User: The target is the archaeal GimC subunit beta.

Target sequence: MDQKNNNSMMETQMLQQQMQNLMMQKENTRLQLLDLENAIKEVKDAKGEVYKTSGIVFIKSDKDKILKDLEEKKNDLDIRMKSLDKREETFKNQIMDTQQKE

Starting minibinder: SDDDDEPGLLIIIDAEDAPPARARRMARRLLRLTSVTFLDADGDEVTYTLRIRAVIEADGFYIFMRRATRDDGGDVDADTVRDFLAALHAALDN

Here is the predicted structure of the unmutated complex.
């Protein structure tokens, strides 16, 4: 009786900690998406020349190519956010199932 | 004036597949560097102020963007830009 209740409580606490870690990952990814959207805007709005590192030097760079590369990175983060959303849904269901068995 | 519409150069440090240690070091130095001063061809001092425009740290990539604007509002011609980039590189490499 006491051991079964302790195991169920520990399982719920572990799932809730995993959920907290997941929510932190989602917030970090959200902030990275916002920063990347700002970077894309800065390149679009740049009125002068754009220089980018190439090894140890700065080279004048094509705004369209920079925008394409940044948008690819944004797409990668969007995919990561969708994956985190699916994992959040899974953890919510597991927590709900564990609490209902208590 | 702190007007964001002033002409200036956008300076980007970007690590490709993963941040190499050198690109990360240059990005940290660029973040701390607030101005670059050098002598032009006539021996006159020119200063550029660096403003942070974007900083992205994510798994697998690092992107730093700084806007460099000339403090005296003077022309941004090709010779001055070349001298600025050389001075910037020296400040970041050291």
């Amino acid at each position: 009786m006491d051991q079964k209740n302790n195991n169920s409580m520990m399982e719920t606490q572990m799932l809730q900690q995993q959920m907290q870690n997941l929510m932190m990952q989602k917030e970090n990814t959200r902030l990275q998406l916002l920063d990347l959207e700002n970077a894309i805007k800065e390149v679009k709005d740049a009125k002068g020349e754009v220089y980018k590192t190439s090894g140890i030097v700065f080279i004048k760079s094509d705004k369209d190519k920079i925008l394409k590369d940044l948008e690819e990175k944004k797409n990668d983060l969007d995919i990561r956010m969708k994956s985190l959303d699916k994992r959040e849904e899974t953890f919510k269901n597991q927590i709900m199932d564990t609490q209902q068995k208590e | 004036s702190d007007d964001d519409d002033e002409p200036g150069l956008l300076i980007i440090i970007d690590a490709e597949d993963a941040p190499p240690a050198r690109a990360r070091r240059m990005a940290r130095r660029l973040l701390r560097l607030t101005s670059v001063t050098f002598l032009d061809a006539d021996g006159d001092e020119v200063t550029y102020t660096l403003r942070i425009r974007a900083v992205i740290e994510a798994d697998g990539f690092y992107i730093f963007m700084r806007r460099a604007t000339r403090d005296d509002g003077g022309d941004v011609d090709a010779d001055t830009v070349r001298d600025f980039l050389a001075a910037l590189h020296a400040a970041l490499d050291n």

All structures and outcomes discussed here are computed, not measured.

The first variant is D93T, in the binder's second helix, where D93 has no lasting contact with the target. What happens?

Expert: Predicted affinity is higher, and D93T enters the working design. T93 makes no lasting contact either, so the interface does not explain the gain.

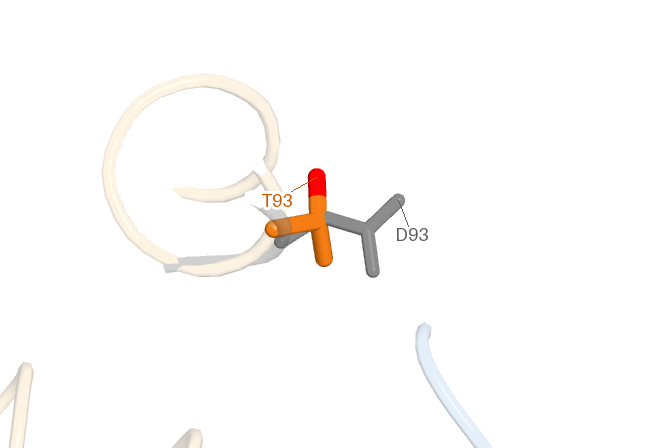
D93T, with the old side chain gray and the new one orange; target residues, blue in close-ups, are too distant to appear here. Each close-up shows one of several predicted models, with close polar atoms joined by dashes; the description keeps to bonds found in a majority of the models.

User: Next is L9F+L10R, in strand 1. L9 rests against target E49 and Y51. L10 touches target V43, A46 and V50, and its backbone pairs with E49 and Y51.

Expert: The calculation strongly disfavors it and finds no reliable placement for the binder. Arginine may be a poor fit for the nonpolar patch around L10, although L9F could contribute too.

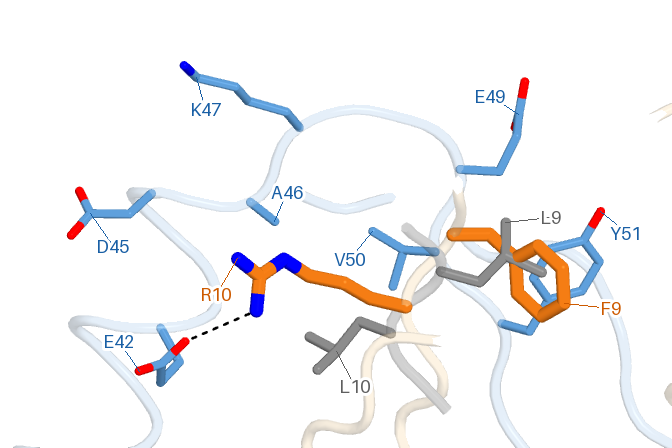
L9F+L10R near target E42, A46, E49, V50 and Y51.

User: What about D4N+D5Q+M65L? Loop residue D4 grazes target D45 and K47, D5 forms a salt bridge with K47, and M65 in strand 4 lies against target A39 and V43.

Expert: It ranks worse than the working design. N4 and Q5 have no persistent partners, while L65 meets target A39 and E42. Losing either the charge pair or the nonpolar contact with V43 could account for this.

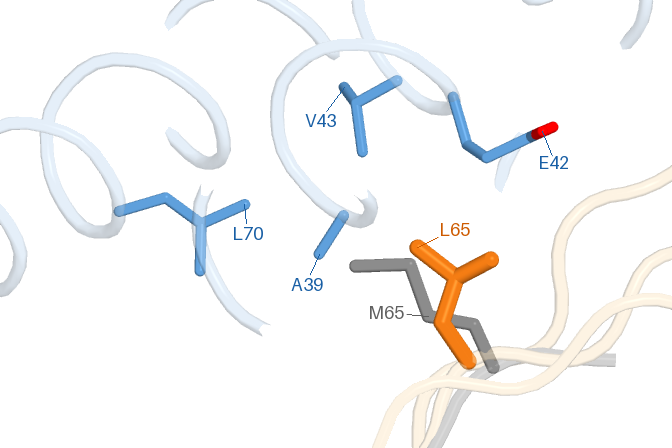
M65L with target A39, E42, V43 and L70.

User: And A54K alone? A54, in strand 3, sits against target A39.

Expert: Predicted affinity is far lower, and no dependable complex emerges. With the binder seated as it is, there is probably too little room for a long, charged side chain against the target helix.

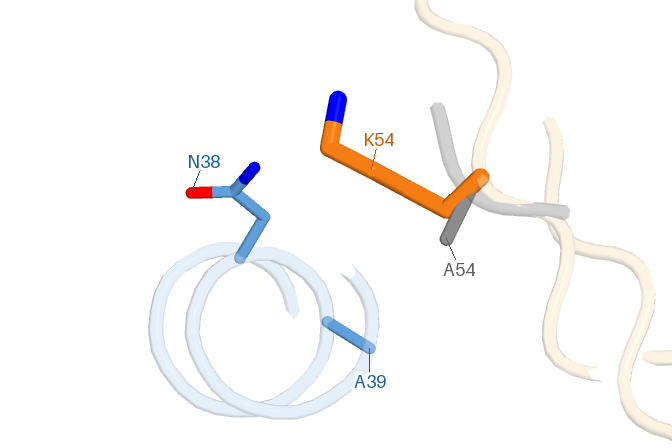
A54K beside target N38 and A39.

User: How does I11M+M26L fare? I11 in strand 1 and M26 in helix 1 both touch target F58.

Expert: The modelled interface deteriorates. M11 stays on F58, but L26 contacts target T53 and I56 instead, and binder H89 loses its hydrogen bond to the target I56 backbone. Poorer coverage of the F58 ring is a possible cause, though the mutations cannot be separated.

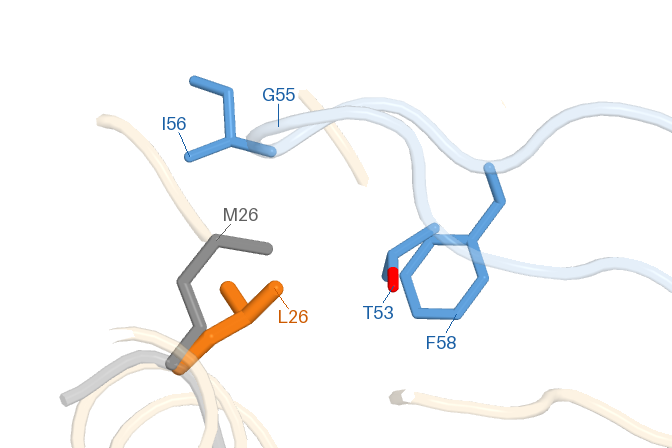
M26L among target T53, G55, I56 and F58.

User: Now I12V, in strand 1. I12 pairs its backbone with target Y51 and T53, and nestles against V50, K52 and I66.

Expert: The predicted effect is negative. V12 retains the backbone pairing and the K52 contact but no longer reaches V50 or I66. Valine is one carbon smaller, which seems to loosen the packing in this setting.

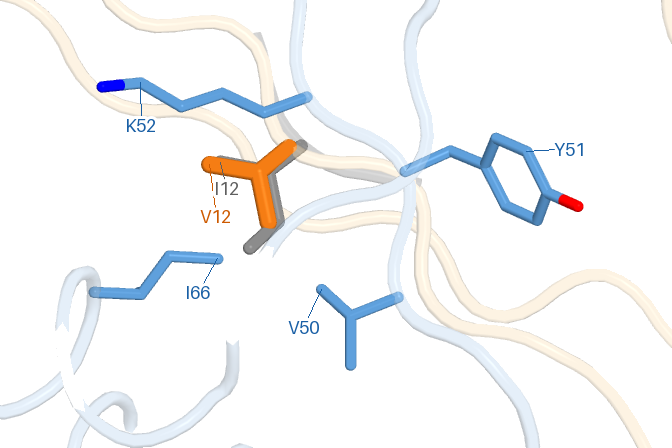
I12V with target V50, Y51, K52 and I66.

User: Consider I12L+I56L+L85K. Binder I12 has those same partners, I56 in strand 3 touches target D35, L36 and A39, and L85 in helix 2 lies on target Y51 and F58.

Expert: This ranks far worse, with no trustworthy bound arrangement. Placing lysine's charge on an aromatic patch is a plausible cause, but the altered branching at positions 12 and 56 may also matter.

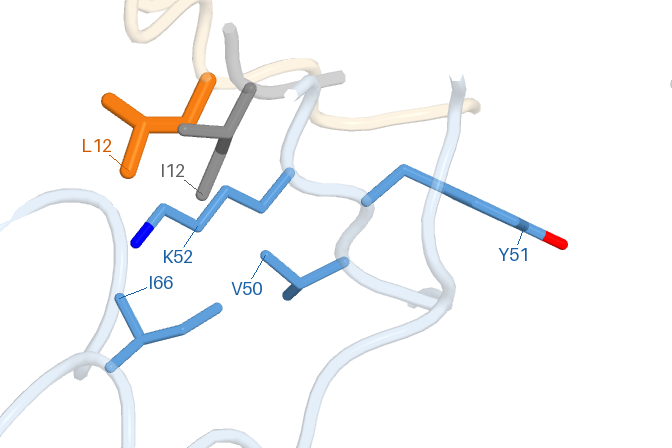
I12L beside target V50, Y51, K52 and I66.

User: What does L9N+R22I do? L9 contacts target E49 and Y51, and R22 in helix 1 leans on target I56.

Expert: Predicted affinity is much lower, and the binder's position becomes uncertain. Asparagine is polar and less suited to strands than leucine, so it might unsettle strand 1 beside target Y51. The share due to R22I is unknown.

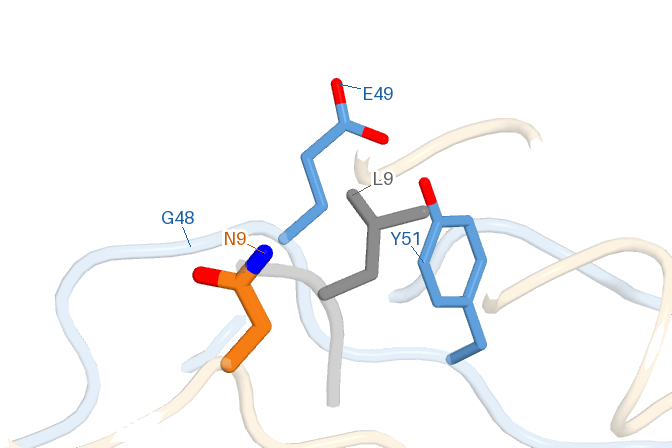
L9N near target G48, E49 and Y51.

User: Next, L88Y+H89V in helix 2. L88 touches target F58, while H89 touches target I56 and hydrogen-bonds to its backbone.

Expert: The predicted effect is strongly negative, leaving no credible complex to inspect. Tyrosine may crowd F58, and valine's side chain cannot supply histidine's hydrogen bond.

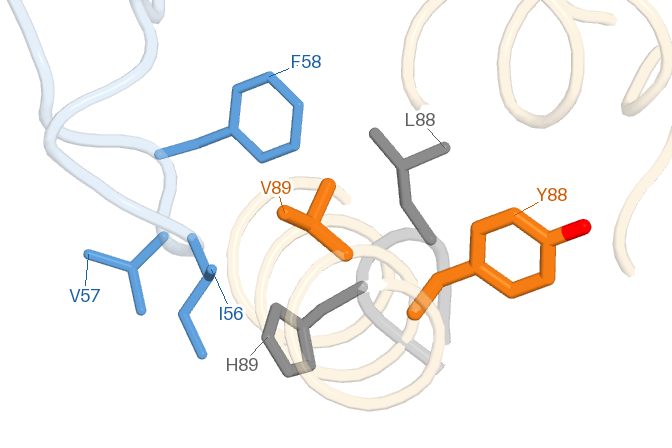
L88Y+H89V laid onto the earlier design's pose, with target I56, V57 and F58.

User: And A54S+F61D+M65F? A54 meets target A39. In strand 4, F61 lies along target K73, and M65 contacts target A39 and V43.

Expert: It is heavily disfavored by the calculation, which cannot settle on a placement. Serine and aspartate make a largely nonpolar face more polar, while phenylalanine replaces flexible methionine with a rigid ring. Any of these could spoil the fit to the target helices.

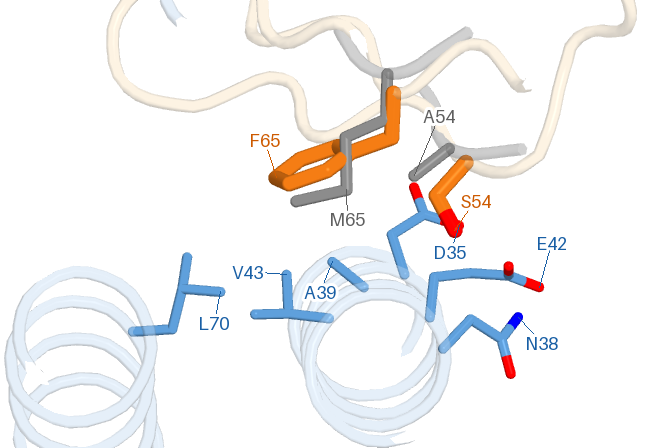
A54S+M65F near target N38, A39, E42, V43 and L70.

User: How about G8D+I11L+D59P? G8 in strand 1 brushes target G48 and E49, I11 rests on target F58, and loop residue D59 just reaches target R80.

Expert: The modelled interface improves, and all three join the working design. D8 and L11 keep the same partners, P59 lightly touches target Q32 and R80, and binder H89 loses its hydrogen bond to target I56. These contacts hardly explain the gain; proline might stiffen the loop usefully.

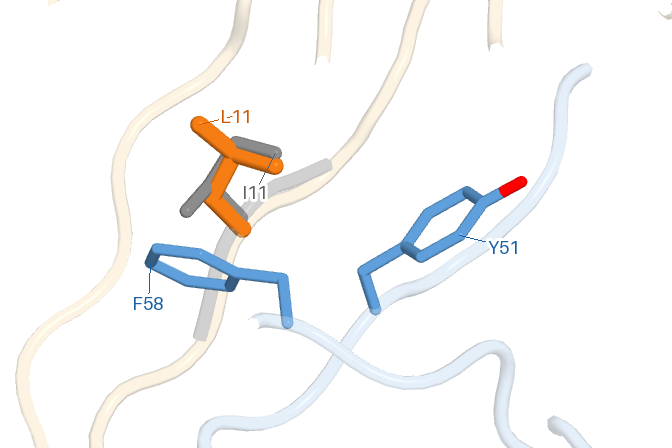
I11L with target Y51 and F58.

User: From there, D8Q+M26I+I56Y? D8 skims target G48 and E49, and M26 touches target I56. The binder's own I56 contacts target D35 and L36.

Expert: That ranks worse. Q8 stays peripheral and I26 keeps its partner. Y56 adds target Q32 and L77, but binder E57 and A58 lose Q32, and binder F61 loses L77. The large ring seems to displace its neighbors, perhaps outweighing new contacts from binder L10 and D14.

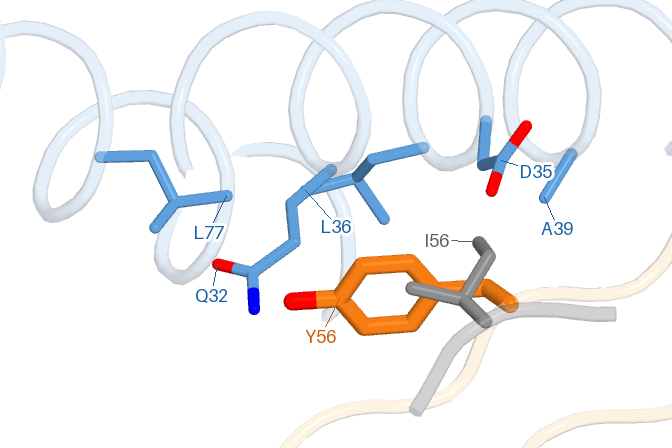
I56Y among target Q32, D35, L36, A39 and L77.

User: What of D8H+H89F? D8 has only that glancing contact, and H89 now lies against target I56 and V57.

Expert: Predicted affinity is essentially unchanged, so the working design stays. H8 contacts target A46 and K47 and hydrogen-bonds to the K47 backbone, while F89 keeps histidine's partners. One ring may substitute for another here, and the added contacts bring no evident net benefit.

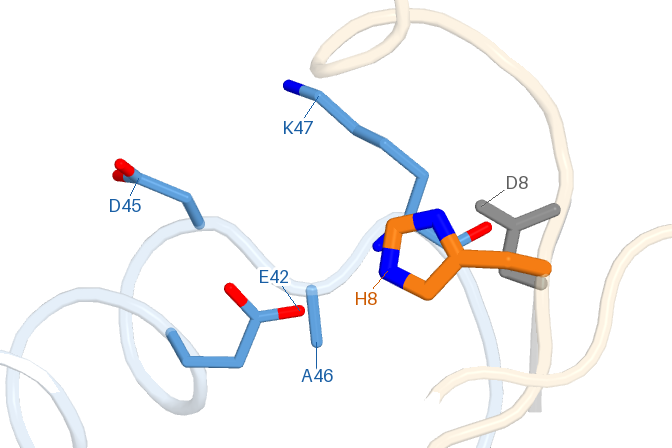
D8H near target E42, D45, A46 and K47.

User: Now A54K+A58V, both in strand 3. A54 touches target A39, and A58 touches target Q32.

Expert: The pair is favored by the calculation and is carried forward. The binder shifts: K54 takes over the salt bridge to target E42 from binder R53, and V58 settles on target D35 and L36. Binder L9 and L11 gain target Y51, while I12 leaves target V50. The shift may give lysine room it lacked earlier. A58V could enable that, but so could the mutations adopted in between.

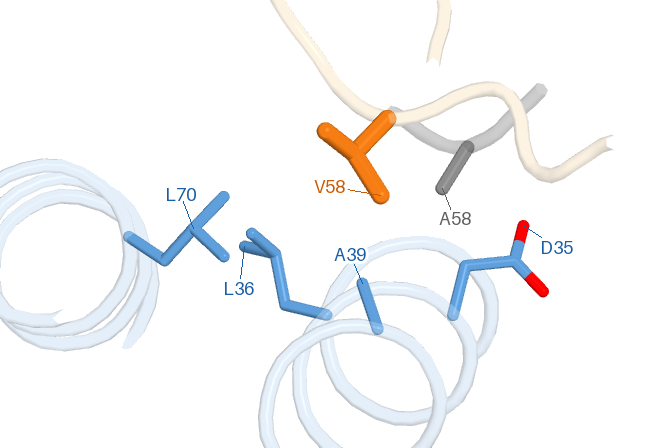
A58V, with the old binder laid onto the new pose, beside target D35, L36, A39 and L70.

User: And D17E+R22F+P59Y? Loop residue D17 hydrogen-bonds to the target G55 backbone, and R22 grazes target I56. P59 touches target L36, and its backbone hydrogen-bonds to K73.

Expert: The modelled interface deteriorates sharply. E17 only skims target K52 through G55, F22 has no stable partner, and Y59 lies against target K73 and L77. Both hydrogen bonds are gone, suggesting that these loops depend on precise geometry.

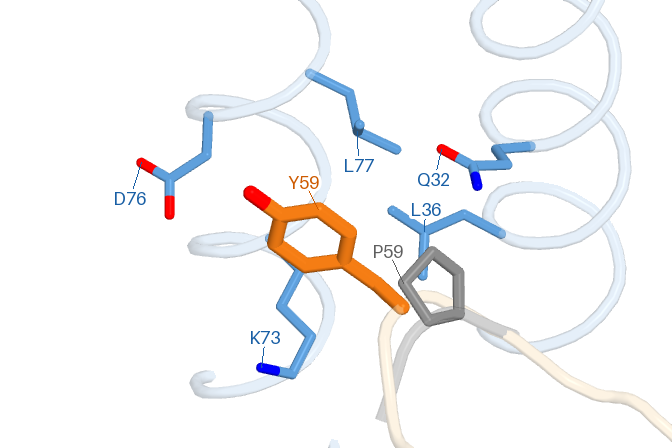
P59Y with target Q32, L36, K73, D76 and L77.

User: What happens with I12V+R22L+R82E? I12 pairs with target Y51 and T53 and touches K52 and I66. R22 scarcely reaches target I56, and R82 in helix 2 has no regular contact.

Expert: It ranks better and becomes the working design. V12 preserves isoleucine's contacts, L22 sits against target I56, and E82 remains off the interface. Binder I13 gains target F58, while H89 loses target V57. Leucine plausibly suits nonpolar I56 better than arginine, and valine may cost little now that position 12 no longer reaches V50. No single mutation can be credited.

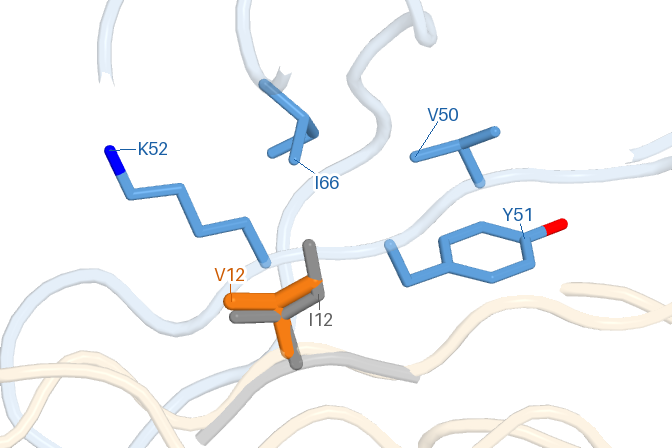
I12V among target V50, Y51, K52 and I66.

User: Then V12I+A18F? V12 has the contacts just described, and loop residue A18 sits against target G55.

Expert: Predicted affinity is lower. I12 keeps the same partners, while F18 meets target T53. Binder L22 and M26 both lose target I56, and L85 replaces I13 on target F58. The bulky ring may push helix 1 away from the target loop.

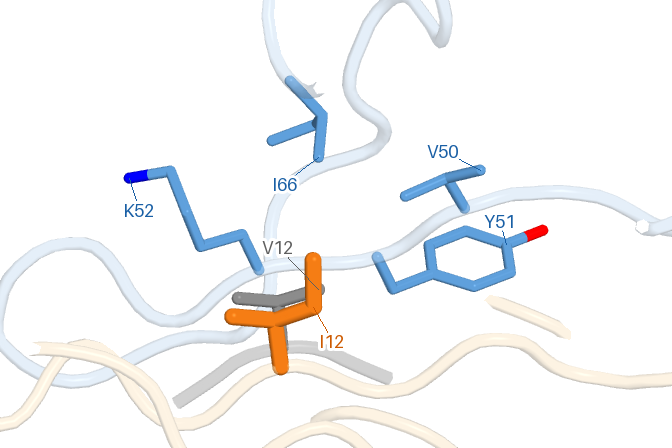
V12I with target V50, Y51, K52 and I66.

User: How does L22W+E57G compare? L22 contacts target I56, and E57 in strand 3 brushes target D35.

Expert: The calculation disfavors it. W22 spans target T53 and I56, and the binder moves. Its E16 loses a salt bridge to target K73, L11 leaves target Y51, and D14 approaches the like-charged target D69. Tryptophan's bulk or glycine's flexibility could drive this less complementary arrangement.

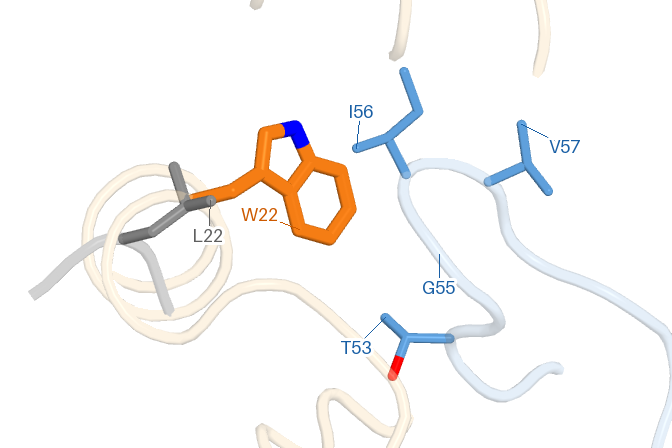
L22W beside target T53, G55, I56 and V57.

User: And V12I alone? V12 still pairs with target Y51 and T53 and touches K52 and I66.

Expert: It ranks about the same, so valine stays. I12 makes the same contacts, though binder I13 loses target F58 and I63 loses target L70. Either side chain seems acceptable in this arrangement, which points to A18F as the likely liability in V12I+A18F.

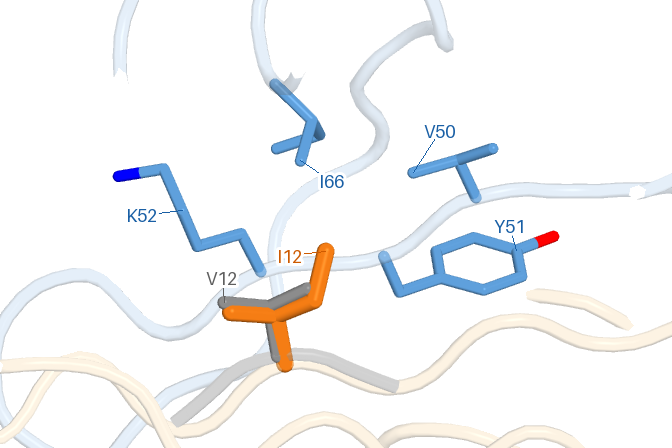
V12I beside target V50, Y51, K52 and I66.

User: Which design is best overall, and what does this target want from a binder?

Expert: The best carries G8D+I11L+I12V+R22L+A54K+A58V+D59P+R82E+D93T. It ranks far better than the start, and its interface is confidently predicted.

Final sequence: SDDDDEPDLLLVIDAEDAPPALARRMARRLLRLTSVTFLDADGDEVTYTLRIRKVIEVPGFYIFMRRATRDDGGDVDADTVEDFLAALHAALTN

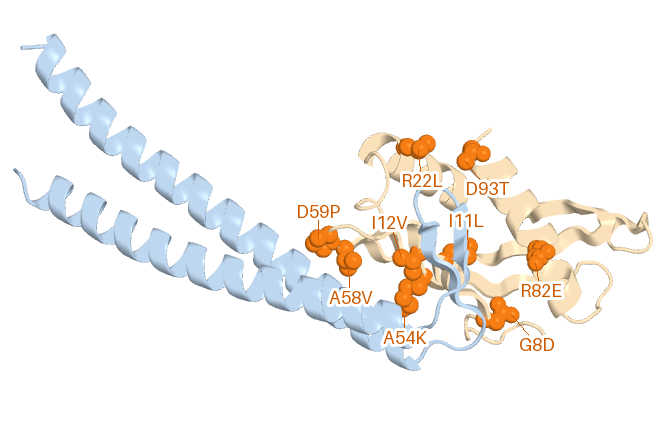
The final complex, with the target pale blue, the binder pale orange and side chains that differ from the start as orange spheres.

The predictions favor a binder strand whose backbone, at positions 8, 10 and 12, pairs with target E49, Y51 and T53. Its side chains at 9 through 13 are aliphatic, covering target V43, V50, Y51, F58 and I66, with valine or isoleucine serving at 12 in the final arrangement. Binder V81, L85, L88 and L92 complete the nonpolar cover over target Y51 and F58, while L22, M26 and H89 surround target I56.

Against the target helices, the favored design presents nonpolar I56, V58, P59, F61, I63 and M65. Complementary charges border this packing: binder D14, E16 and K54 pair with target K52, K73 and E42, respectively, and binder D17 hydrogen-bonds to the target G55 backbone.

The predictions disfavor variants with polar or charged residues at binder positions 9, 10, 61 or 85, or large rings at 18, 22, 56, 59, 65 or 88, although that evidence comes from combined mutations. They also favor judging each side chain in context: lysine at 54 and valine at 12 are each disfavored alone in an earlier design, yet both belong to the best one.